Target, a DUF3575 domain-containing protein from Sphingobacteriaceae: MRFEIEADPIAYILNGYSLHLGLTHGQWRHSIGTFAIDQPGFFLPNEAFDVFSRGVDLKTDYLFNKRKDGFFIGVQANYTWDRIEQGSSFSKATGGLNIGPRIGYRFFFNKKLEEAKGFYMAPWATYSYSTNTEVLNHEGEEYRPSSWFLFPTFHVGWRF

Starting design, a 91-residue minibinder: MTRKERKKKRDKKVDKIKRFYQAFLDFLKDYLDDDDHDDDDDDDEDALLFLRLWVDLQLSRFSSFRKRRFKDDDDGRRDDDDDRRRRRRRR

This is the structural model for those sequences.
Amino acid sequence: MRFEIEADPIAYILNGYSLHLGLTHGQWRHSIGTFAIDQPGFFLPNEAFDVFSRGVDLKTDYLFNKRKDGFFIGVQANYTWDRIEQGSSFSKATGGLNIGPRIGYRFFFNKKLEEAKGFYMAPWATYSYSTNTEVLNHEGEEYRPSSWFLFPTFHVGWRF
Amino acid sequence: MTRKERKKKRDKKVDKIKRFYQAFLDFLKDYLDDDDHDDDDDDDEDALLFLRLWVDLQLSRFSSFRKRRFKDDDDGRRDDDDDRRRRRRRR
């Protein structure tokens, strides 16, 4: 049983944060985390809005390799809170559950150990369903989130 | 801080992210192409190729070219204006 700390460095560039704690036991990995980002305009369904998102997540992955590195598949669920603003006069809080499959690859730099530990990099992606489909209208602009979204990113971390 | 200034700051951060991913992609390309001609670690080679593909996908997501392509369809008159200015200058 090994403990992991993991983060998305892009979240910190986007005025947010990312901190995830993981536990690997057998061929299974479970994690719980929290994150926030100030979404870039081109990610939004309408760039007229400003959106700051934060959330908590749970992930469960199956690790194919006995070394518990490399390719993995899993599911993730998170709850996000979005603050949606347009100008100084409009501010709306929305939120919802996102759930979907995920795939990724966990790369450890120390290859001599029989068990993978230490620093790793983990690109991953999810294709998730969002329950947050509230349509907002303000001053002729519409904010309409998609039900399904693809979210690729990468995490860096340390396995103890 | 105005809404316009806030958007400008976010666009600058997107540029930082794009530069970060481009540097990472360049590192992966060099690592795959350099000195380790026939690495016996098949898992390492597959991992690096997967990382390279994944970074390419991220750069595609962050590319302002795709956004400008949609805007350019709306801004086609700007190119026409440049043409008119050039024709006046040649007179």

The site on the target included a strand surface bearing Tyr105, Phe107, Met121, Pro123 and Phe154, along with helical residues such as Ile10, Phe42 and Phe43. Asp38, Glu47, Asp50 and Lys111 supplied charges. All structures and outcomes here were computed, not measured.

Each variant was built on the best design so far, called the template. The first template was the starting design, which the model could not place reliably on the target.

## Variant 1

With R3E, R10E and Y21A in helix 1, predicted engagement with the target remained steady. Reversing two charges and removing an aromatic ring left the binder without a reliable position, so there were no contacts to compare. The template was unchanged.

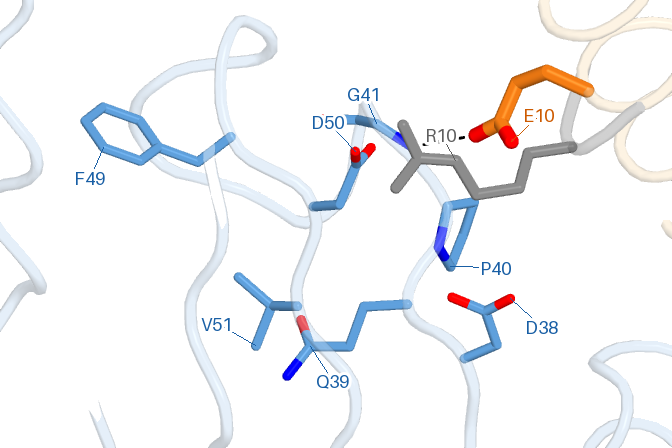
R10E near target Asp38, Pro40 and Asp50, with the old side chain gray, the new one orange and target residues blue. Only one of the repeated predictions is pictured each time, with dashes for its possible hydrogen bonds; the text counts only contacts that most of the models share.

## Variant 2

Modelled against the target, D43N with R61K showed no real change in affinity. These mild replacements in helix 2 still gave no dependable binding mode, and neither was kept.

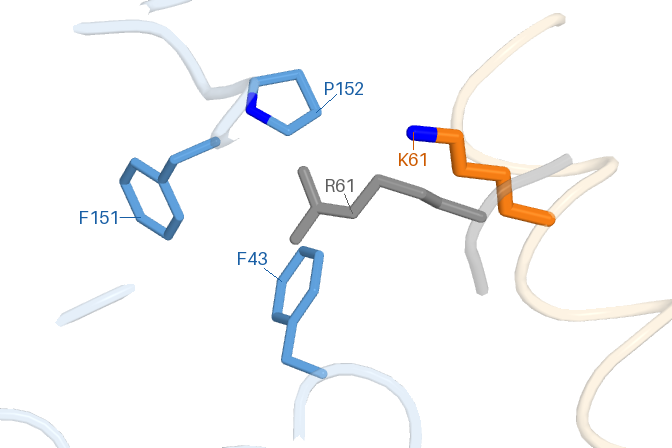
R61K near target Phe43, Phe151 and Pro152.

## Variant 3

K7Y with R10I registered a rise in predicted affinity. A defined pose emerged, in which binder Ile10 packed against target Gly41 and Glu47, while binder Tyr7 grazed that glutamate. Glycine leaves the backbone exposed, and a compact hydrophobic side chain may have covered it better than a flexible arginine. The pair shared the credit and entered the template.

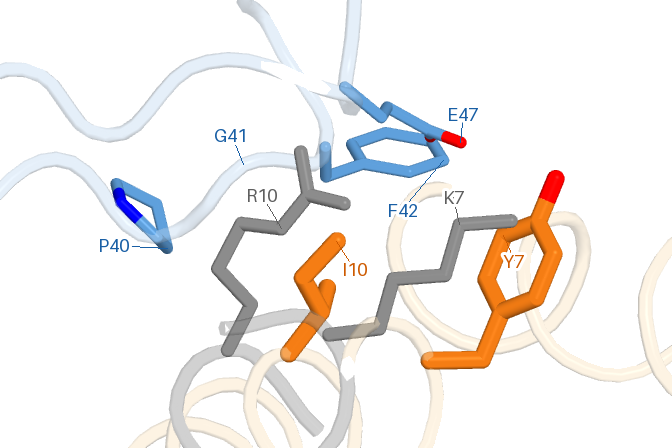
R10I and K7Y beside target Pro40, Gly41, Phe42 and Glu47.

## Variant 4

Together, Y7F, F27M and D44S were predicted to hurt binding. The pose became uncertain again. In the template, Tyr7 had brushed target Glu47, Phe27 had rested on target Phe109, and Asp44 had lain against target Lys111. Losing a hydroxyl, a ring or a charge could each have mattered, and all three replacements were discarded.

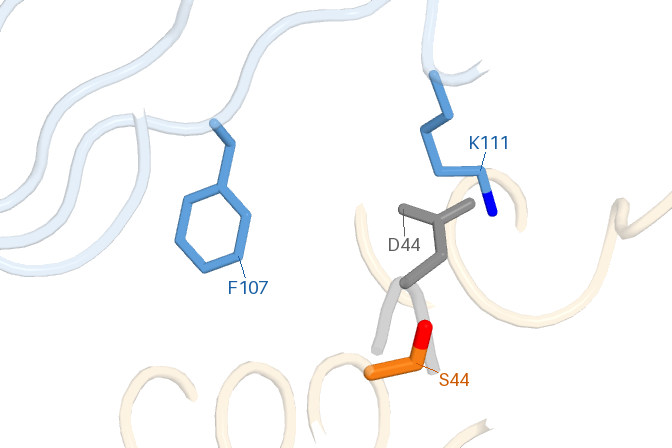
D44S near target Phe107 and Lys111.

## Variant 5

The affinity of the I17V, D44V and F65H variant was estimated to be higher than the template's. The binder shifted, and Val17 in helix 1 kept contact with target Ile10 and Leu14 but no longer reached Pro40. Binder Val44 still met target Lys111, whose hydrocarbon stem can accommodate a nonpolar neighbor. Loop residue His65 took over the phenylalanine's contact with target Phe42. These similar contacts did not explain the gain, but all three replacements were carried forward.

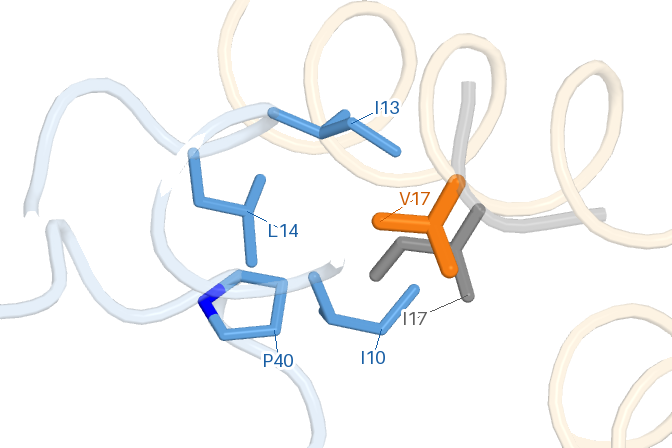
I17V beside target Ile10, Ile13, Leu14 and Pro40.

## Variant 6

With R6H and D35L, predicted engagement intensified. Binder Arg6 had only leaned on target Ala48. In an adjusted pose, His6 hydrogen-bonded to the backbone of target Glu47 and Ala48 and packed along Ala48, Phe49 and Asp50. Binder Tyr7 also settled onto target Glu47. A short, polar ring seemed well suited to this loop and was the likelier contributor, since binder position 35 had no lasting contact before or after. Both replacements joined the template.

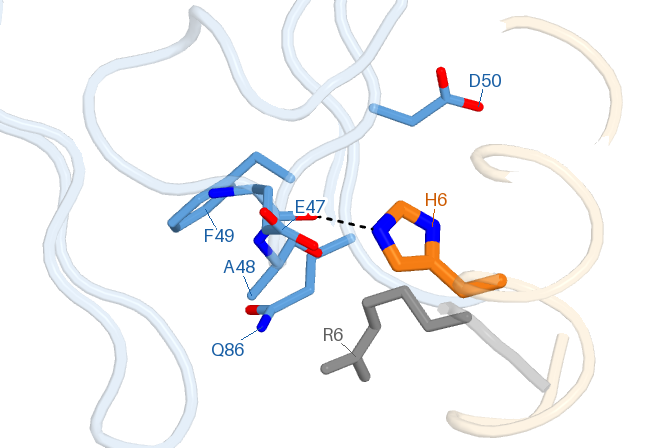
R6H beside target Glu47, Ala48, Phe49 and Asp50.

## Variant 7

L28S with Q58N showed a loss in modelled affinity. Binder position 28 stayed clear of the target, and Asn58, like the glutamine, only skimmed target Pro152. Elsewhere, binder Val14, Trp54 and Phe62 lost packing on target Phe42, Thr153 and Phe43 respectively, although binder Arg61 and His65 gained contacts. The effect may have been indirect, perhaps through weaker support of the helices. The template stood.

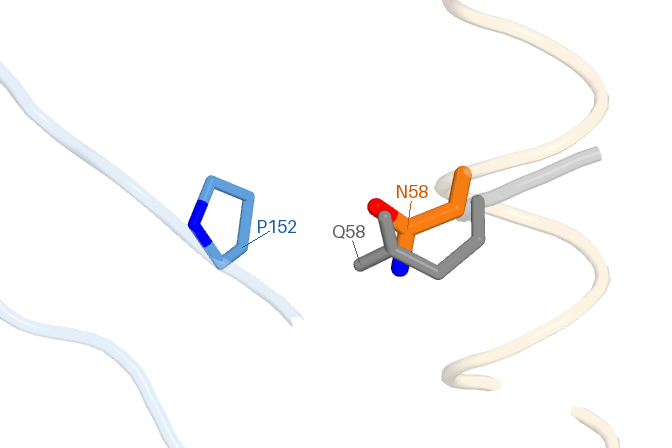
Q58N next to target Pro152.

## Variant 8

For D40E with D72R, the affinity prediction came back flat. Both positions lay in binder loops and made no persistent contact with the target, which probably explained why even a charge reversal went unnoticed. Neither replacement was adopted.

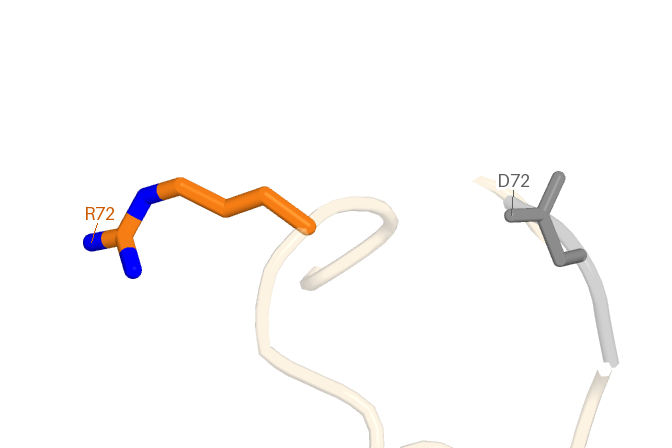
D72R, with no target residue close enough to be drawn.

## Variant 9

The combination of I10K, H37R and R87S was predicted to hurt binding. Binder Lys10 gave up packing on target Gly41 but gained a salt bridge with Asp50 and a hydrogen bond to the Phe49 backbone. Meanwhile, binder Lys9 lost its own bridge to target Asp50, and binder His6 lost packing on target Phe49 and Asp50. The two loop replacements made no lasting contacts, so the new lysine had plausibly won its interactions at its neighbors' expense. The variant was dropped.

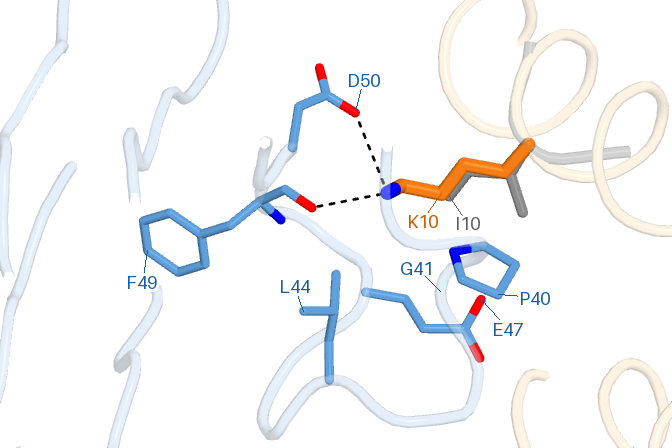
I10K among target Gly41, Glu47, Phe49 and Asp50.

## Variant 10

The affinity of the F27H, Y31S and R61E variant was estimated to be far below the template's. No reliable pose survived. Binder Phe27 and Tyr31 had both packed on target Phe109, and binder Arg61 had lain against target Phe43 and Pro152. Smaller or more polar side chains probably covered these nonpolar surfaces poorly, though no single cause could be isolated. None was kept.

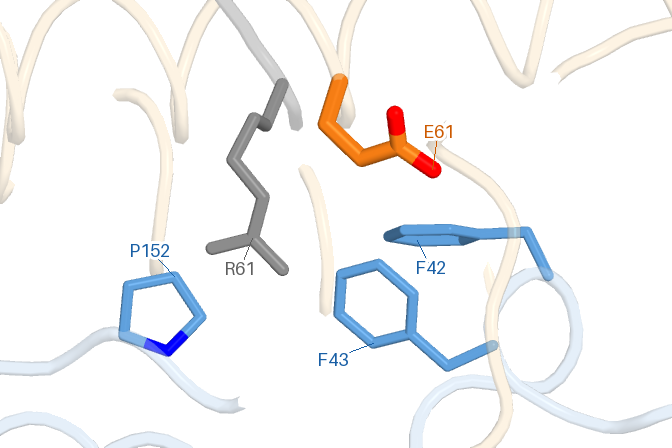
R61E near target Phe42, Phe43 and Pro152.

## Variant 11

With K9R and D72R, engagement was expected to remain steady. Binder Lys9 had formed a salt bridge with target Asp50, whereas Arg9 found no consistent partner, and position 72 again stayed out of contact. That bridge therefore appeared dispensable, as solvent-exposed ion pairs often are. The template stayed as it was.

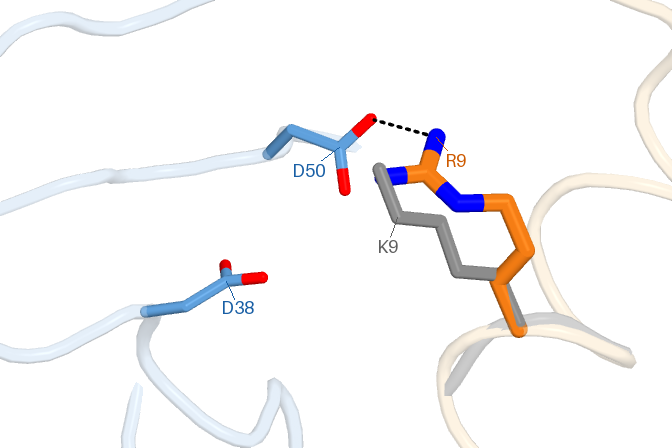
K9R near target Asp38 and Asp50.

## Variant 12

Modelled against the target, F27I with Q58N lost affinity. Binder Ile27 did not maintain the phenylalanine's contact with target Phe109, suggesting that hydrophobicity could not substitute for the ring's reach and flat face. Binder Lys9 also lost its bridge to target Asp50. Asn58 still skimmed target Pro152, but it had appeared in an earlier setback and could not be excluded as a cause. Both replacements were rejected.

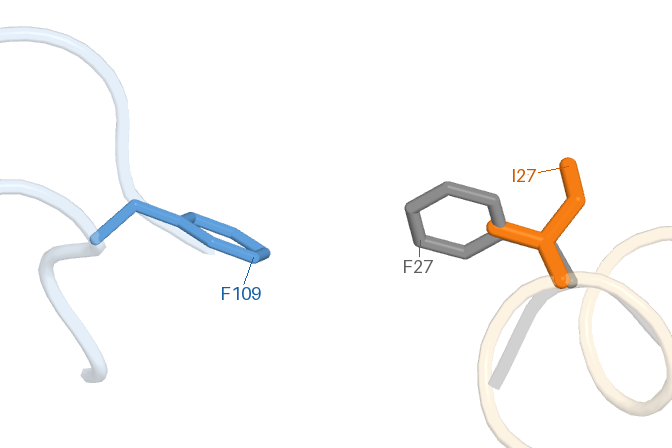
F27I beside target Phe109.

## Variant 13

K13Q with W54G registered a steep fall in predicted affinity. In helix 2, Trp54 had packed across target Pro123, Trp124, Pro152 and Thr153 and hydrogen-bonded to the Thr153 backbone. Glycine offered none of this and also tends to destabilize helices. Binder Gln13 kept packing on target Leu14 and Pro40 but lost the lysine's salt bridges to Asp38 and Asp50, and the pose moved. The missing indole was the likelier cause, and the template was retained.

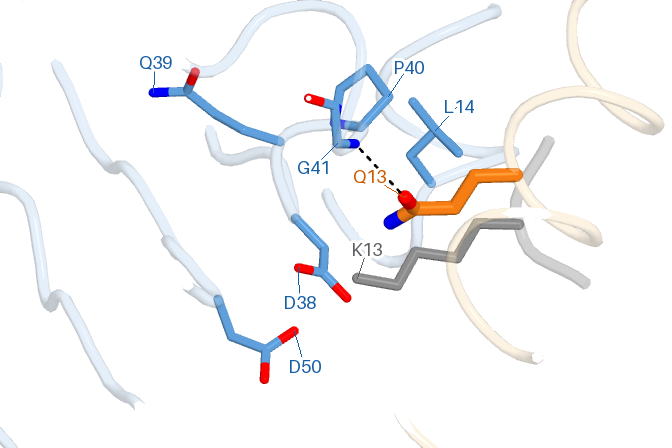
K13Q among target Leu14, Asp38, Pro40, Gly41 and Asp50.

## Variant 14

Y21M with A47M was predicted to hurt binding severely. Binder Tyr21 had packed against target Ile10 and Phe154, which methionine only grazed. In helix 2, Met47 kept the alanine's contact with target Tyr105 but lost Phe107. Flexible methionines apparently fitted these surfaces less snugly, although their separate costs were unknown. Neither went forward.

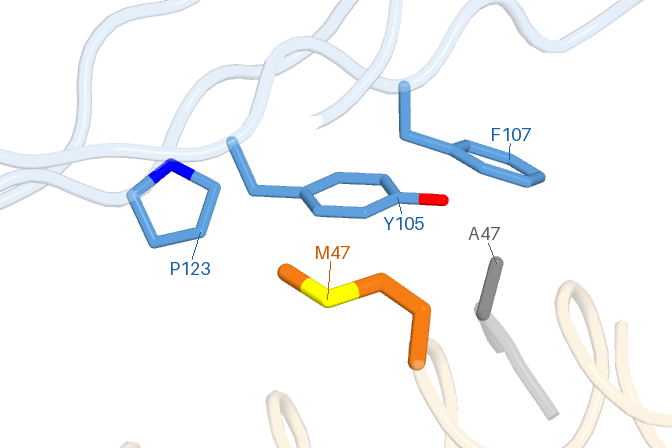
A47M near target Tyr105, Phe107 and Pro123.

## Variant 15

The affinity of the L48V and R61K variant was estimated to be lower than the template's. Binder Val48 still touched target Phe107, but Lys61 traded the arginine's contacts with target Phe43 and Pro152 for Phe42. Binder Val14 and Phe62 lost packing on target Phe42 and Phe43 respectively. Arginine's flat guanidinium group may have suited this aromatic patch better, a difference that variant 2, lacking a defined pose, could not reveal. The template stood.

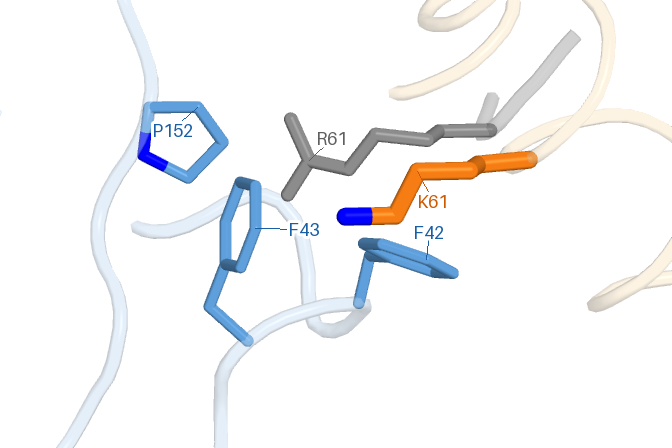
R61K near target Phe42, Phe43 and Pro152.

## Variant 16

With R3K, K13Q and A47E, predicted engagement intensified. Binder Glu47 preserved the alanine's packing on target Tyr105 and Phe107, adding a hydrogen bond to Tyr105 and a salt bridge with Lys111. These may have outweighed the like charge of nearby target Asp69.

Binder Lys3 lost the arginine's bridge to target Glu141. Binder Gln13 again shed the lysine's bridges but hydrogen-bonded to the backbone of target Asp38, whose side chain now paired with binder Lys9. Tolerance of K13Q here pointed further toward W54G as the problem in variant 13. All three replacements entered the template.

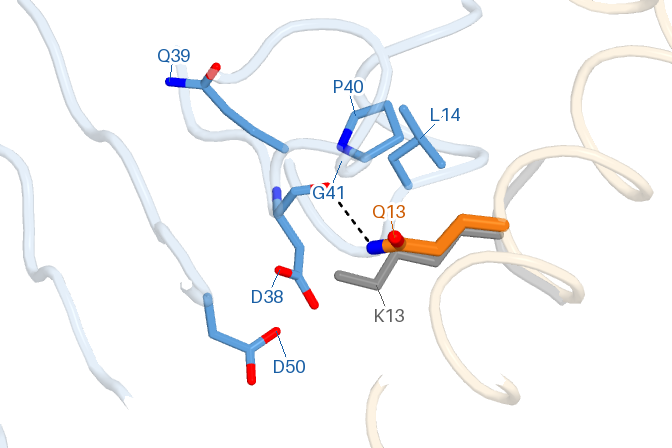
K13Q among target Leu14, Asp38, Gln39, Pro40 and Asp50.

## Variant 17

K16E, E47K and L51K together showed a large loss in modelled affinity. The binder could no longer be placed with confidence. In the template's pose, binder Lys47 would have faced the like charge of target Lys111, and binder Lys51 would have put a charge where leucine had covered target Met121 and Pro123. Either seemed more damaging than replacing binder Lys16, which had only brushed target Ile13. The variant was discarded.

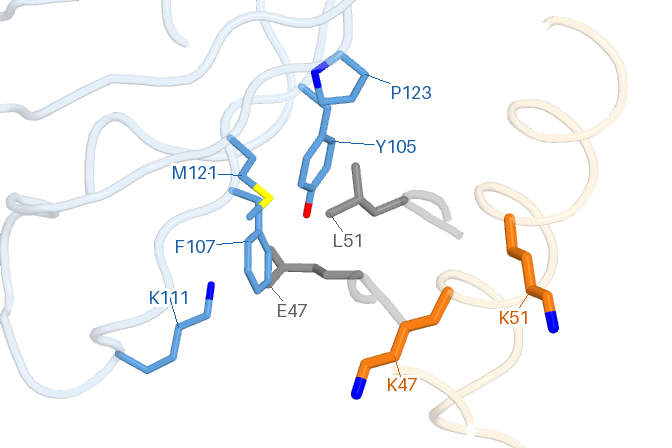
E47K and L51K, laid onto the template's pose, near target Tyr105, Phe107, Lys111, Met121 and Pro123.

Variant 16 was the best design overall, with a confidently modelled interface and far better predicted binding than the start. It carried R3K, R6H, K7Y, R10I, K13Q, I17V, D35L, D44V, A47E and F65H.

Final design: MTKKEHYKKIDKQVDKVKRFYQAFLDFLKDYLDDLDHDDDDDDVEDELLFLRLWVDLQLSRFSSHRKRRFKDDDDGRRDDDDDRRRRRRRR

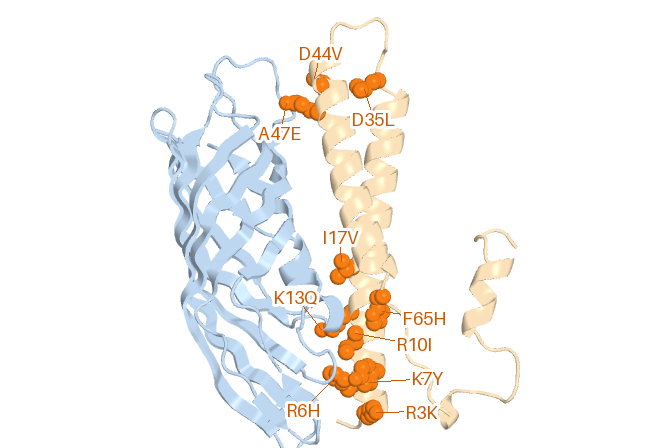
The final complex, with the target pale blue, the binder pale orange and side chains that differ from the start as orange spheres.

Against this target, the predictions favored two helices carrying a broad hydrophobic face, with most evidence coming from grouped replacements. On binder helix 2, they favored tryptophan at 54 against target Pro123 and Pro152, leucine at 51 over Met121, and arginine at 61 against Phe43. Glutamate at binder position 47 suited target Tyr105 and Lys111.

On binder helix 1, they favored aromatic rings at 21, against target Ile10 and Phe154, and at 27 and 31, toward Phe109. Binder Phe20 and Phe24 also covered target Phe154 but were never varied. Histidine at 6, tyrosine at 7 and isoleucine at 10 suited the target segment from Gly41 to Asp50.

The predictions argued against removing the interface's aromatic rings, putting lysine at binder positions 10, 47, 51 or 61, and adding salt bridges at the cost of packing. Charge changes at the distant binder loop positions 40 and 72 offered nothing.